# Designing a minibinder against a cupin domain

The surface that the binder covers on this cupin type-2 domain-containing protein consists mostly of two loops, one rich in aromatic residues and the other in charged ones, bordered by a short stretch of helix. The binder, a 94-residue miniprotein, meets it with helices 1 and 2. All structures and outcomes here are computed, and no affinity is measured.

Target: MNAHLIPLAENAGVPNNPQLPARRYPSALKGQSAAQVRDHLKARDWFGSWTGQIYNFHHYHSHAHEVIVVLRGQAGVILGGAGGPELSVGEGDVLLIPAGVGHCSLHHSADFQIMGAYAAGRSWDICRPEDTDLAWARARIAEVPDWVQEPV

Starting design: SAEEKAASDALWEELGFKFDPDGQQAWELNDEYRAKFGKSNPEMLVKINEFLELFHRLNMAFDREDPAAQAYYAREADELHAEIVREFDELLAQ

This is the structural model for those sequences.
């Protein structure tokens, strides 16, 4: 599966991840049920899955790599802080969001739903740029081990 | 399960996280709380982060198909939820 790499330098109070680009895998899991997606992610070392939405405020996780799988619908998603790249995502799209990488939904269809999960099942937090010290965040991000397998 | 998901969603809603009533879930922090206290009530944010950890542990227990751990983390989450709600109500009353 060919990943589209999205390198993201620090921006708008969001540290992002200077070593690990965000990754997009278009339509990689299209046509799969939530249970099938969860089992696929578990088989590749991505655990702690939940279903829901991408929050409509910019946030990042200081200590975990996240994968997001679009289960249905479509959305506009901005990565990397205010002014960062905007992606249009739809059913089966997979986003790998390394520790520190900002993300936020801009708009979505009424039926939009995602599944989120975390490399090695690492514990996660919610950091907002207006609430989080950058030096603290960078130090935590630097401690996160690389994922063992890509999500697809 | 649908029953476990419904119970989890109800718990999150009582903490002030917003849900789409048609089952299209959207999570956001309670706007009233943030408007009254801004970003700067660190003790409550610590408790909310502790609760998110219990939610993660519950999700991990589900992934492992471990009913004893599911019951344990659900109970721990319920207890912390009650504490958070009580403190939130006290703060709003001031």
């Amino acid at each position: 599966m060919n990943a589209h790499l999205i390198p993201l330098a620090e921006n708008a109070g969001v540290p992002n991840n200077p070593q690990l680009p965000a990754r997009r895998y278009p339509s990689a899991l299209k046509g799969q049920s939530a249970a099938q997606v969860r089992d696929h992610l578990k088989a590749r070392d991505w655990f702690g899955s939940w279903t829901g939405q991408i929050y409509n405020f910019h946030h990042y996780h200081s200590h975990a790599h996240e994968v997001i799988v679009v289960l249905r619908g479509q959305a506009g998603v901005i990565l990397g802080g205010a002014g960062g790249p905007e992606l249009s995502v739809g059913e089966g799209d997979v986003l790998l969001i390394p520790a520190g990488v900002g993300h936020c939904s801009l708009h979505h269809s009424a039926d939009f739903q995602i599944m989120g999960a975390y490399a090695a099942g690492r514990s996660w937090d919610i950091c907002r740029p207006e609430d989080t010290d950058l030096a603290w965040a960078r130090a935590r991000i630097a401690e996160v081990p690389d994922w063992v397998q890509e999500p697809v | 399960s649908a029953e476990e998901k419904a119970a989890s969603d109800a718990l999150w809603e009582e903490l002030g996280f917003k849900f789409d009533p048609d089952g299209q879930q959207a999570w956001e922090l309670n706007d009233e709380y943030r408007a009254k206290f801004g970003k700067s009530n660190p003790e409550m944010l610590v408790k909310i982060n502790e609760f998110l950890e219990l939610f993660h542990r519950l999700n991990m227990a589900f992934d492992r198909e471990d009913p004893a751990a599911q019951a344990y983390y659900a109970r721990e989450a319920d207890e912390l939820h009650a504490e958070i709600v009580r403190e939130f109500d006290e703060l709003l009353a001031q």

Each variant is built on, and compared with, the working design, the best predicted binder up to that point.

## The target-facing side of helix 2

The first variant combines M60→N and F62→L, and the predicted loss is large. In the starting design, binder M60 rests on target F47, G48 and G121, and binder F62 on target R38. The variant cannot be placed reliably on the target. Reduced nonpolar coverage is a plausible cause, although the two edits cannot be separated.

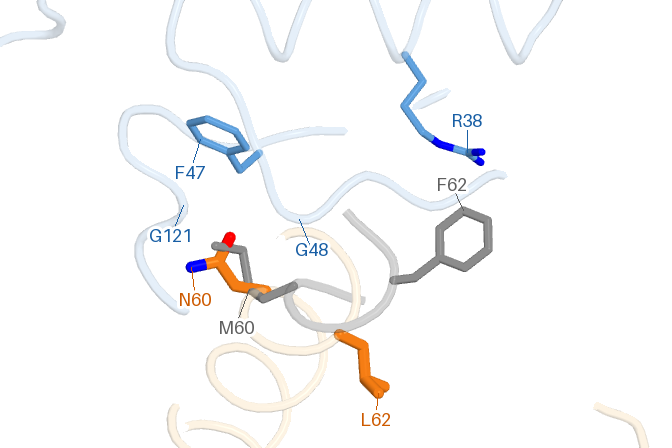
M60→N and F62→L near target R38, F47, G48 and G121, with old side chains in gray, new ones in orange and target residues in blue. Only one of the repeated predictions is pictured each time, with dashes for its possible hydrogen bonds; the text follows the consensus of the predictions, so the two can differ.

E53→I with R57→V also gives a much poorer predicted binder, with no dependable binding position. Binder E53 hydrogen-bonds to target S123, which binder R57 only grazes. Both replacements are nonpolar and β-branched, and may suit this polar spot, or the helix itself, poorly.

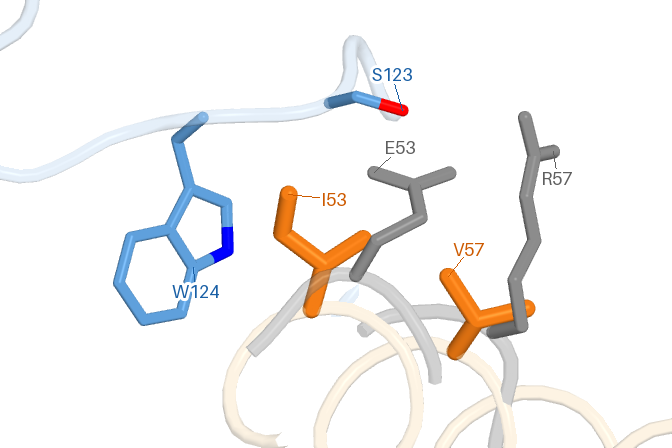
E53→I and R57→V near target S123 and W124, with the variant laid onto the earlier pose.

For N59→G with D63→T, the predicted effect is strongly negative, and the binder's placement is again uncertain. Binder N59 lies against target G48, while binder D63 hydrogen-bonds to the G48 backbone and, through its own backbone, to target K42. Glycine removes a side chain and tends to loosen a helix, and threonine removes a charge; either could matter. The starting design remains the working design.

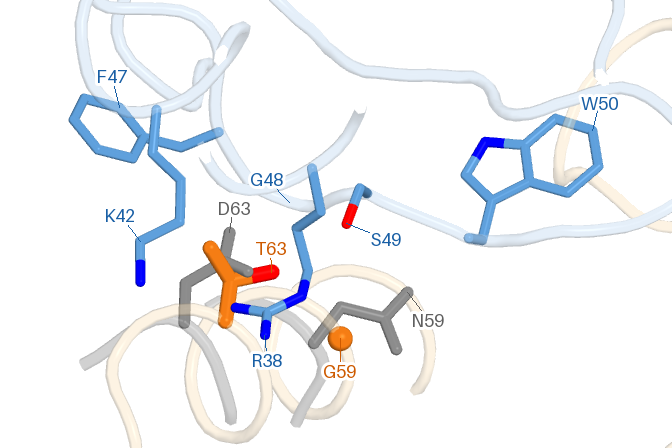
D63→T and N59→G near target R38, K42 and G48, with the variant laid onto the earlier pose.

## Helix 1 and the aromatic loop

W27→F with N49→Q brings a predicted gain and becomes the working design. Binder W27 brushes target W50, T51 and Y55, whereas F27 has no lasting contact. At binder position 49, a faint touch on target I126 gives way to equally faint ones on W124 and D125. These contacts explain little, but the binder shifts and its D63 acquires a salt bridge with target R38, which may account for the gain.

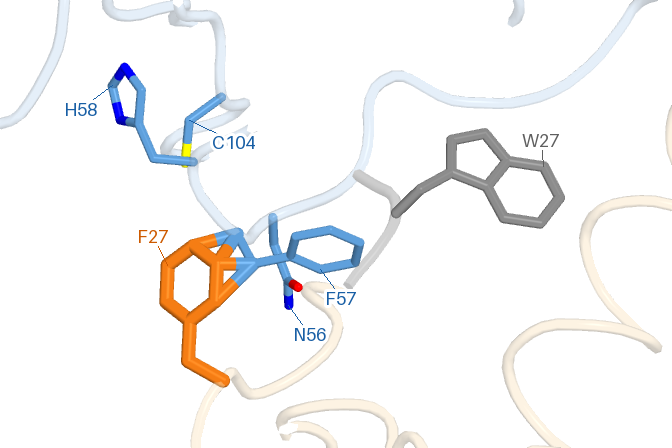
W27→F near target N56, F57 and H58, with the old binder laid onto the new pose.

W12→H with D20→F produces a large predicted gain, and both edits are carried forward. Neither old residue holds a steady contact. In the shifted pose, binder H12 lies against target W50, Y55 and W124 and hydrogen-bonds to Y55, while binder F20 covers target F57, I126 and the R128 side chain. Binder K5 and D9 also reach the backbone of target S49 and T51, respectively. Rings suit such an aromatic surface, and the pair probably helps by engaging more of helix 1.

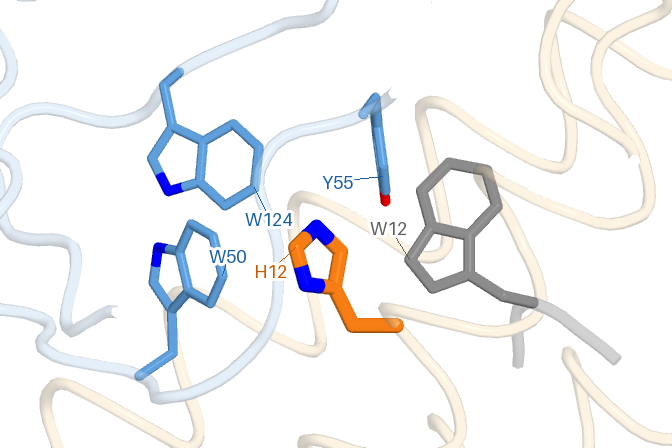
W12→H near target W50, Y55 and W124, with the old binder laid onto the new pose.

## The edges and middle of the interface

Q49→A with D63→W leads to a large predicted loss and no trustworthy complex. In the working design, binder Q49 hydrogen-bonds to the backbone of target I126, a bond that alanine's side chain cannot make. Tryptophan cannot replace the salt bridge from binder D63 to target R38, and may crowd the loop.

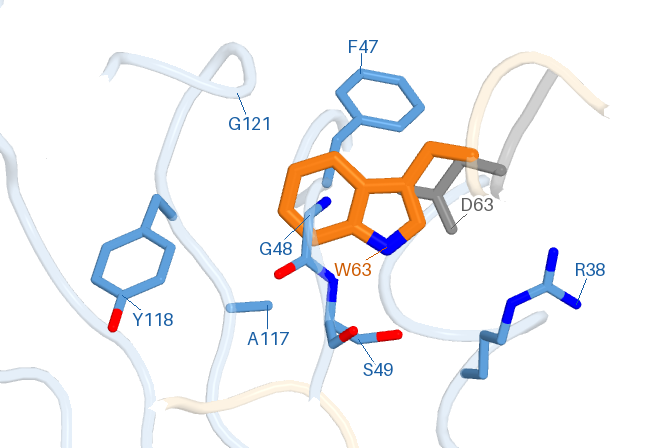
D63→W near target R38, F47 and G48, with the variant laid onto the earlier pose.

The variant carrying E13→Q and F55→Q is a far poorer predicted binder. Binder E13 only skims target G52, Q53 and Y55, but binder F55 sits against target W50 and W124. Neither glutamine keeps a stable contact, and as the pose moves, binder H12 and F17 lose their packing on target Y55. Removing a ring from the two tryptophans seems the likelier cause.

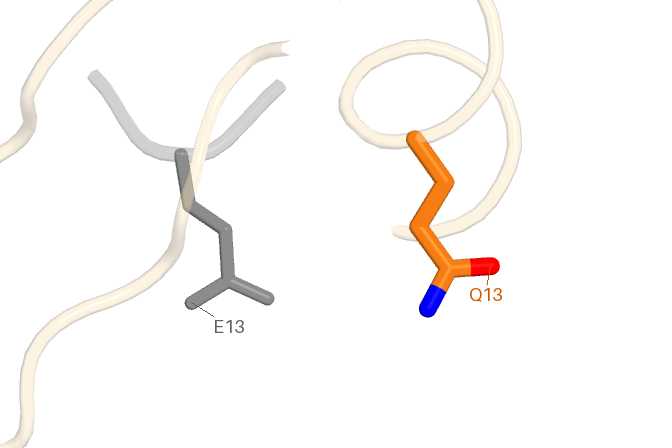
E13→Q, with the old binder laid onto the new pose and no target residue close enough to draw.

With F20→W and D63→H, the predicted loss is large and the binding position unresolved. Tryptophan may fit poorly where binder F20 meets target F57, I126 and R128, and histidine offers no negative charge to target R38.

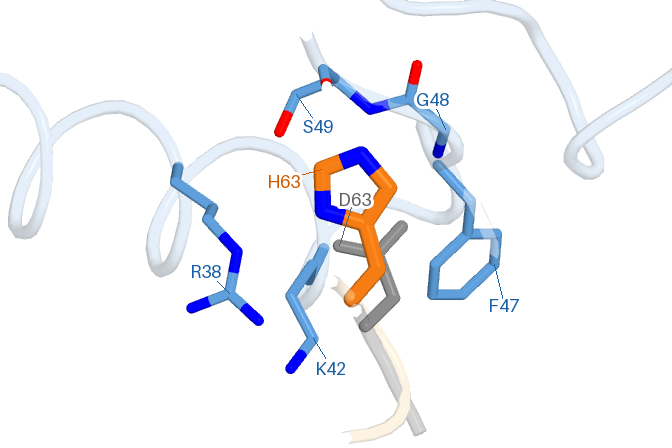
D63→H near target R38, K42 and G48, with the variant laid onto the earlier pose.

E53→K with D63→Q has a strongly negative predicted effect, again without a reliable pose. The edits replace the acids that bond to target S123 and R38. They also make the binder more positive, which may be unfavorable near target R38 and K42.

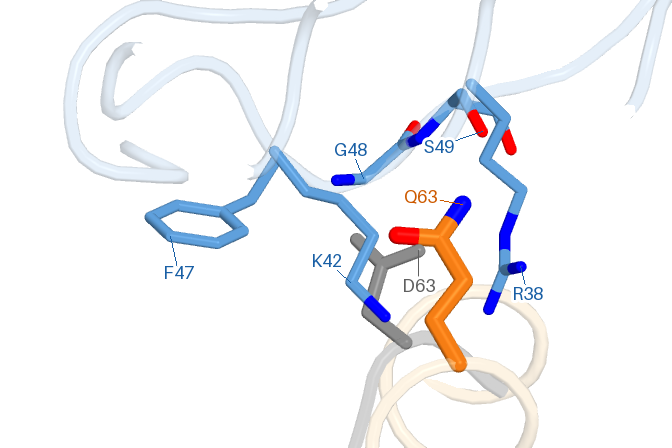
D63→Q near target R38, K42 and G48, with the variant laid onto the earlier pose.

E13→D with D63→S likewise makes a much poorer predicted binder that finds no convincing position. Binder E13 has only marginal contacts and aspartate preserves its charge, so suspicion falls on serine, which cannot form the salt bridge to target R38. Small, large and polar replacements of D63 all accompany large predicted losses, though each comes with a second edit.

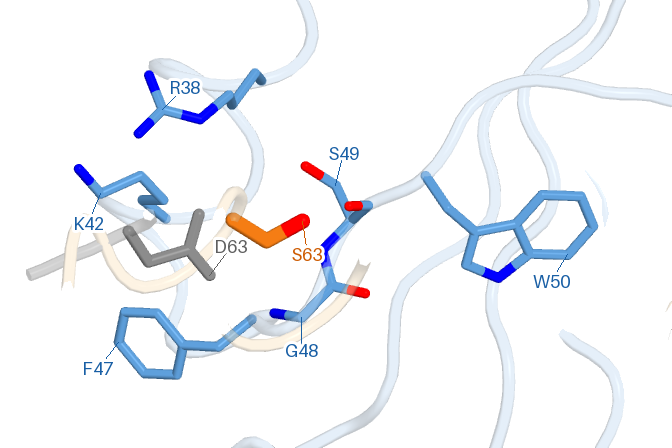
D63→S near target R38, K42 and G48, with the variant laid onto the earlier pose.

## Contacts along the W50 loop

F17→W with N59→S causes a large predicted loss. Binder F17 nestles against target Q53, Y55 and N56, whereas the larger W17 merely grazes Q53. Binder S59 keeps N59's contact with target G48 and trades packing on S49 for a hydrogen bond to its backbone. The pose shifts and binder K5 and D9 lose their loop contacts, suggesting that helix 1 is dislodged.

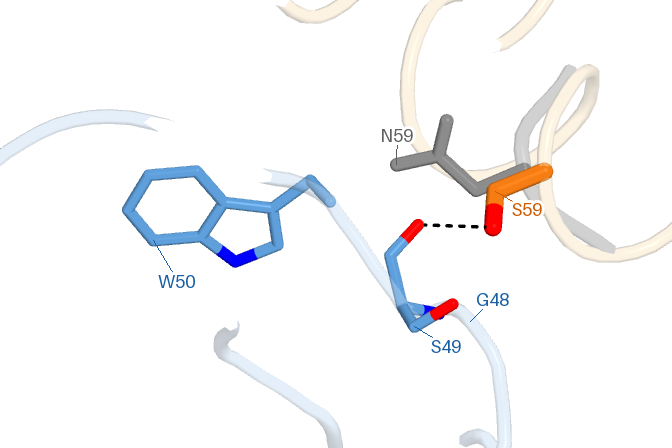
N59→S near target G48, S49 and W50.

The predicted effect of H12→Y with K39→E is negative, though less severe. Binder Y12 retains none of histidine's contacts with target W50, Y55 and W124, so an aromatic ring alone appears insufficient. Binder E39, in a loop, loses the backbone hydrogen bond that K39 makes to target R128. Binder D31 gains a salt bridge to R128 in the altered pose, apparently without compensating. The working design is unchanged.

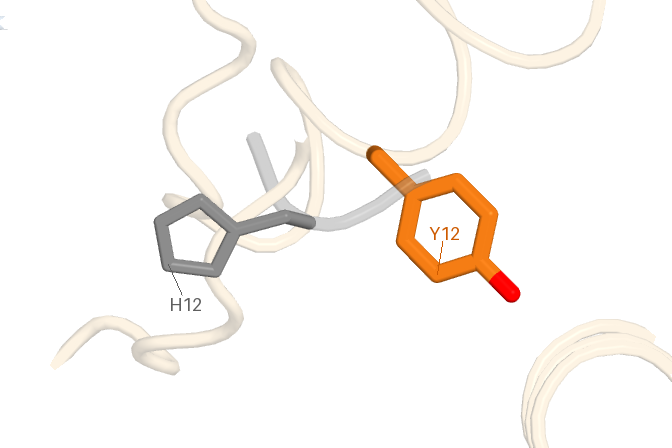
H12→Y, with the old binder laid onto the new pose and no target residue close enough to draw.

G23→I with E53→D yields a large predicted gain and becomes the working design. Binder G23 scarcely reaches target N56, whereas I23 sets a nonpolar side chain against target Y55. Binder D53 gives up the hydrogen bond to target S123 and only brushes W124, so that bond appears dispensable.

Helix 1 also resettles. Binder K5 and D9 exchange their loop contacts for salt bridges with target D39 and R38, respectively, and binder H12 bonds to the backbone of target S49. The new packing and charge pairing plausibly explain the gain, but neither edit can claim it alone.

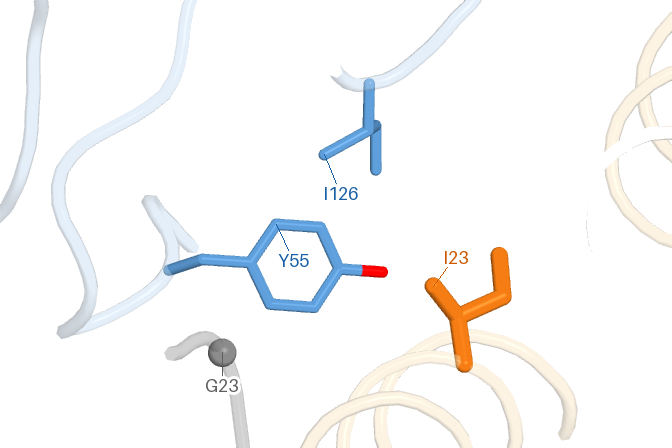
G23→I near target Y55 and I126, with the old binder laid onto the new pose.

## Aromatic and polar contacts across the site

F20→Y with F55→Y leaves predicted binding about the same and is not retained. Binder F20 now lies against target W50, Q53, I54 and Y55; tyrosine keeps Q53 and Y55, including the backbone hydrogen bond to the latter. Binder Y55 covers target W50 and W124 as F55 does. Preserving the rings probably explains the tolerance.

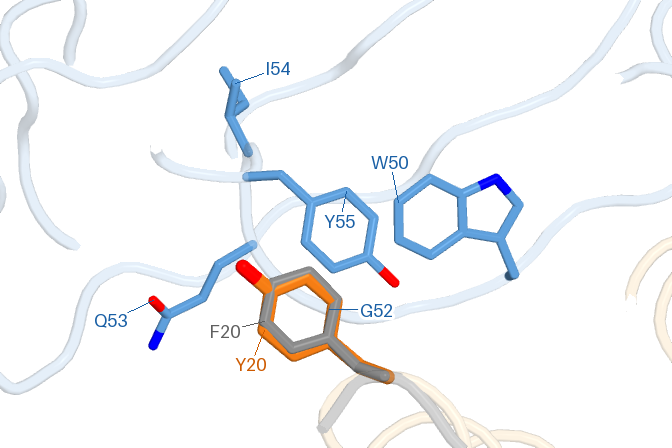
F20→Y near target W50, Q53, I54 and Y55.

E13→N with D31→N is roughly neutral in the prediction and is also set aside. Binder E13 packs against target T51 and hydrogen-bonds to Q113, whereas N13 bonds to R38 and, through its backbone, to T51. Binder N31 replaces a salt bridge to target R128 with a hydrogen bond and removes a like charge near target E130, while binder R34 loses its salt bridge to E130. These exchanges may simply cancel.

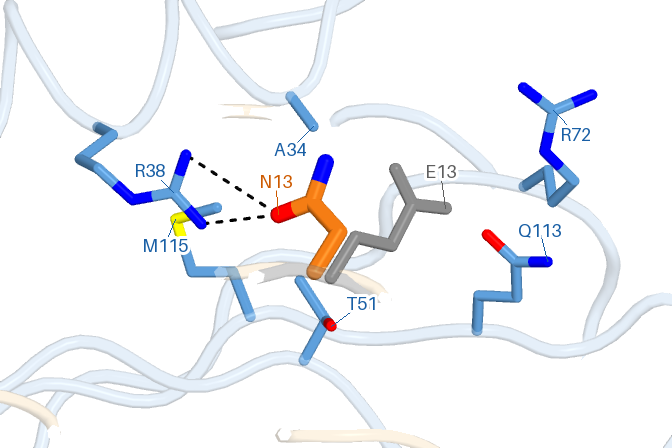
E13→N near target R38, T51 and Q113.

H12→R with F17→R makes little predicted difference, so the working design stands. Binder R12 keeps histidine's bond to the backbone of target S49 and adds another bond to that residue, but replaces a hydrogen bond to target R38 with packing between like charges. Binder R17 abandons F17's contacts with target T51 and Q113, which seem to matter little in this pose.

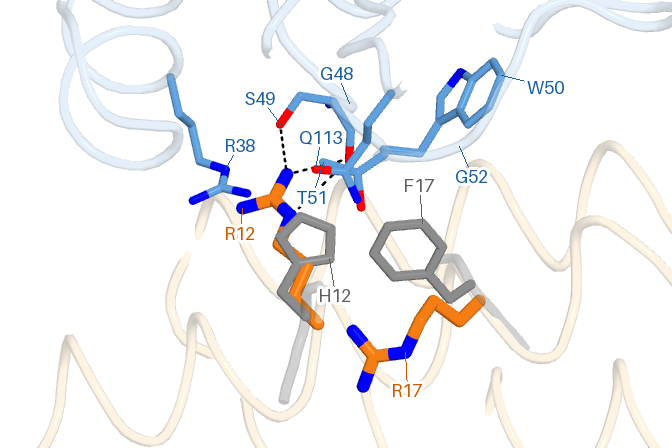
H12→R and F17→R near target R38, S49, T51 and Q113.

## What the target asks of a binder

The best design carries W12→H, D20→F, G23→I, W27→F, N49→Q and E53→D. It is a far better predicted binder than the starting design, and its interface is modelled with confidence.

Final design: SAEEKAASDALHEELGFKFFPDIQQAFELNDEYRAKFGKSNPEMLVKIQEFLDLFHRLNMAFDREDPAAQAYYAREADELHAEIVREFDELLAQ

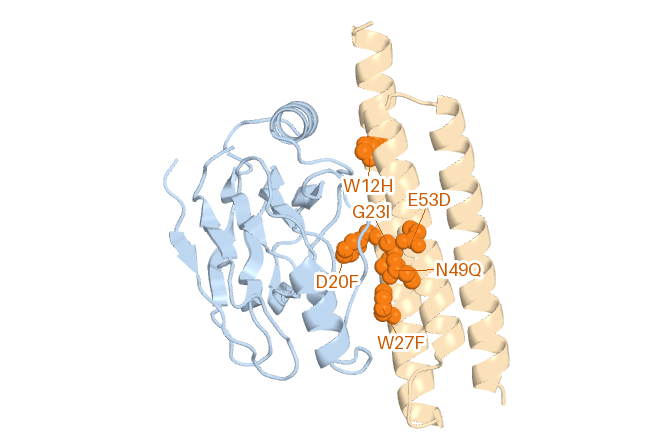
The whole final complex, with the target in pale blue, the binder in pale orange and side chains that differ from the start as orange spheres.

The predictions favor a nonpolar center. Binder F20 and I23 cover the loop around target Y55, binder F27 meets target F57, I126 and R128, and binder F55 lies on target W50 and W124. Tyrosine is tolerated at binder positions 20 and 55. Along helix 2, L52 and H56 engage the target's W124 loop, and N59 and M60 cover target G48, although L52 and H56 are never varied.

Around this center, the predictions favor complementary polar groups: binder K5 facing target D39, binder D9 and H12 facing target R38, binder R34 facing target E130 and D131, and an aspartate at binder position 63 beside target K42 and G48. Binder positions 13 and 31 accept asparagine in the final pose, and 12 and 17 accept arginine.

Since every edit is tested in a pair, the cautions are provisional. The predictions disfavor replacing binder D63, shrinking N59, putting polar amides in place of F55 or M60, and enlarging F17 or F20 to tryptophan.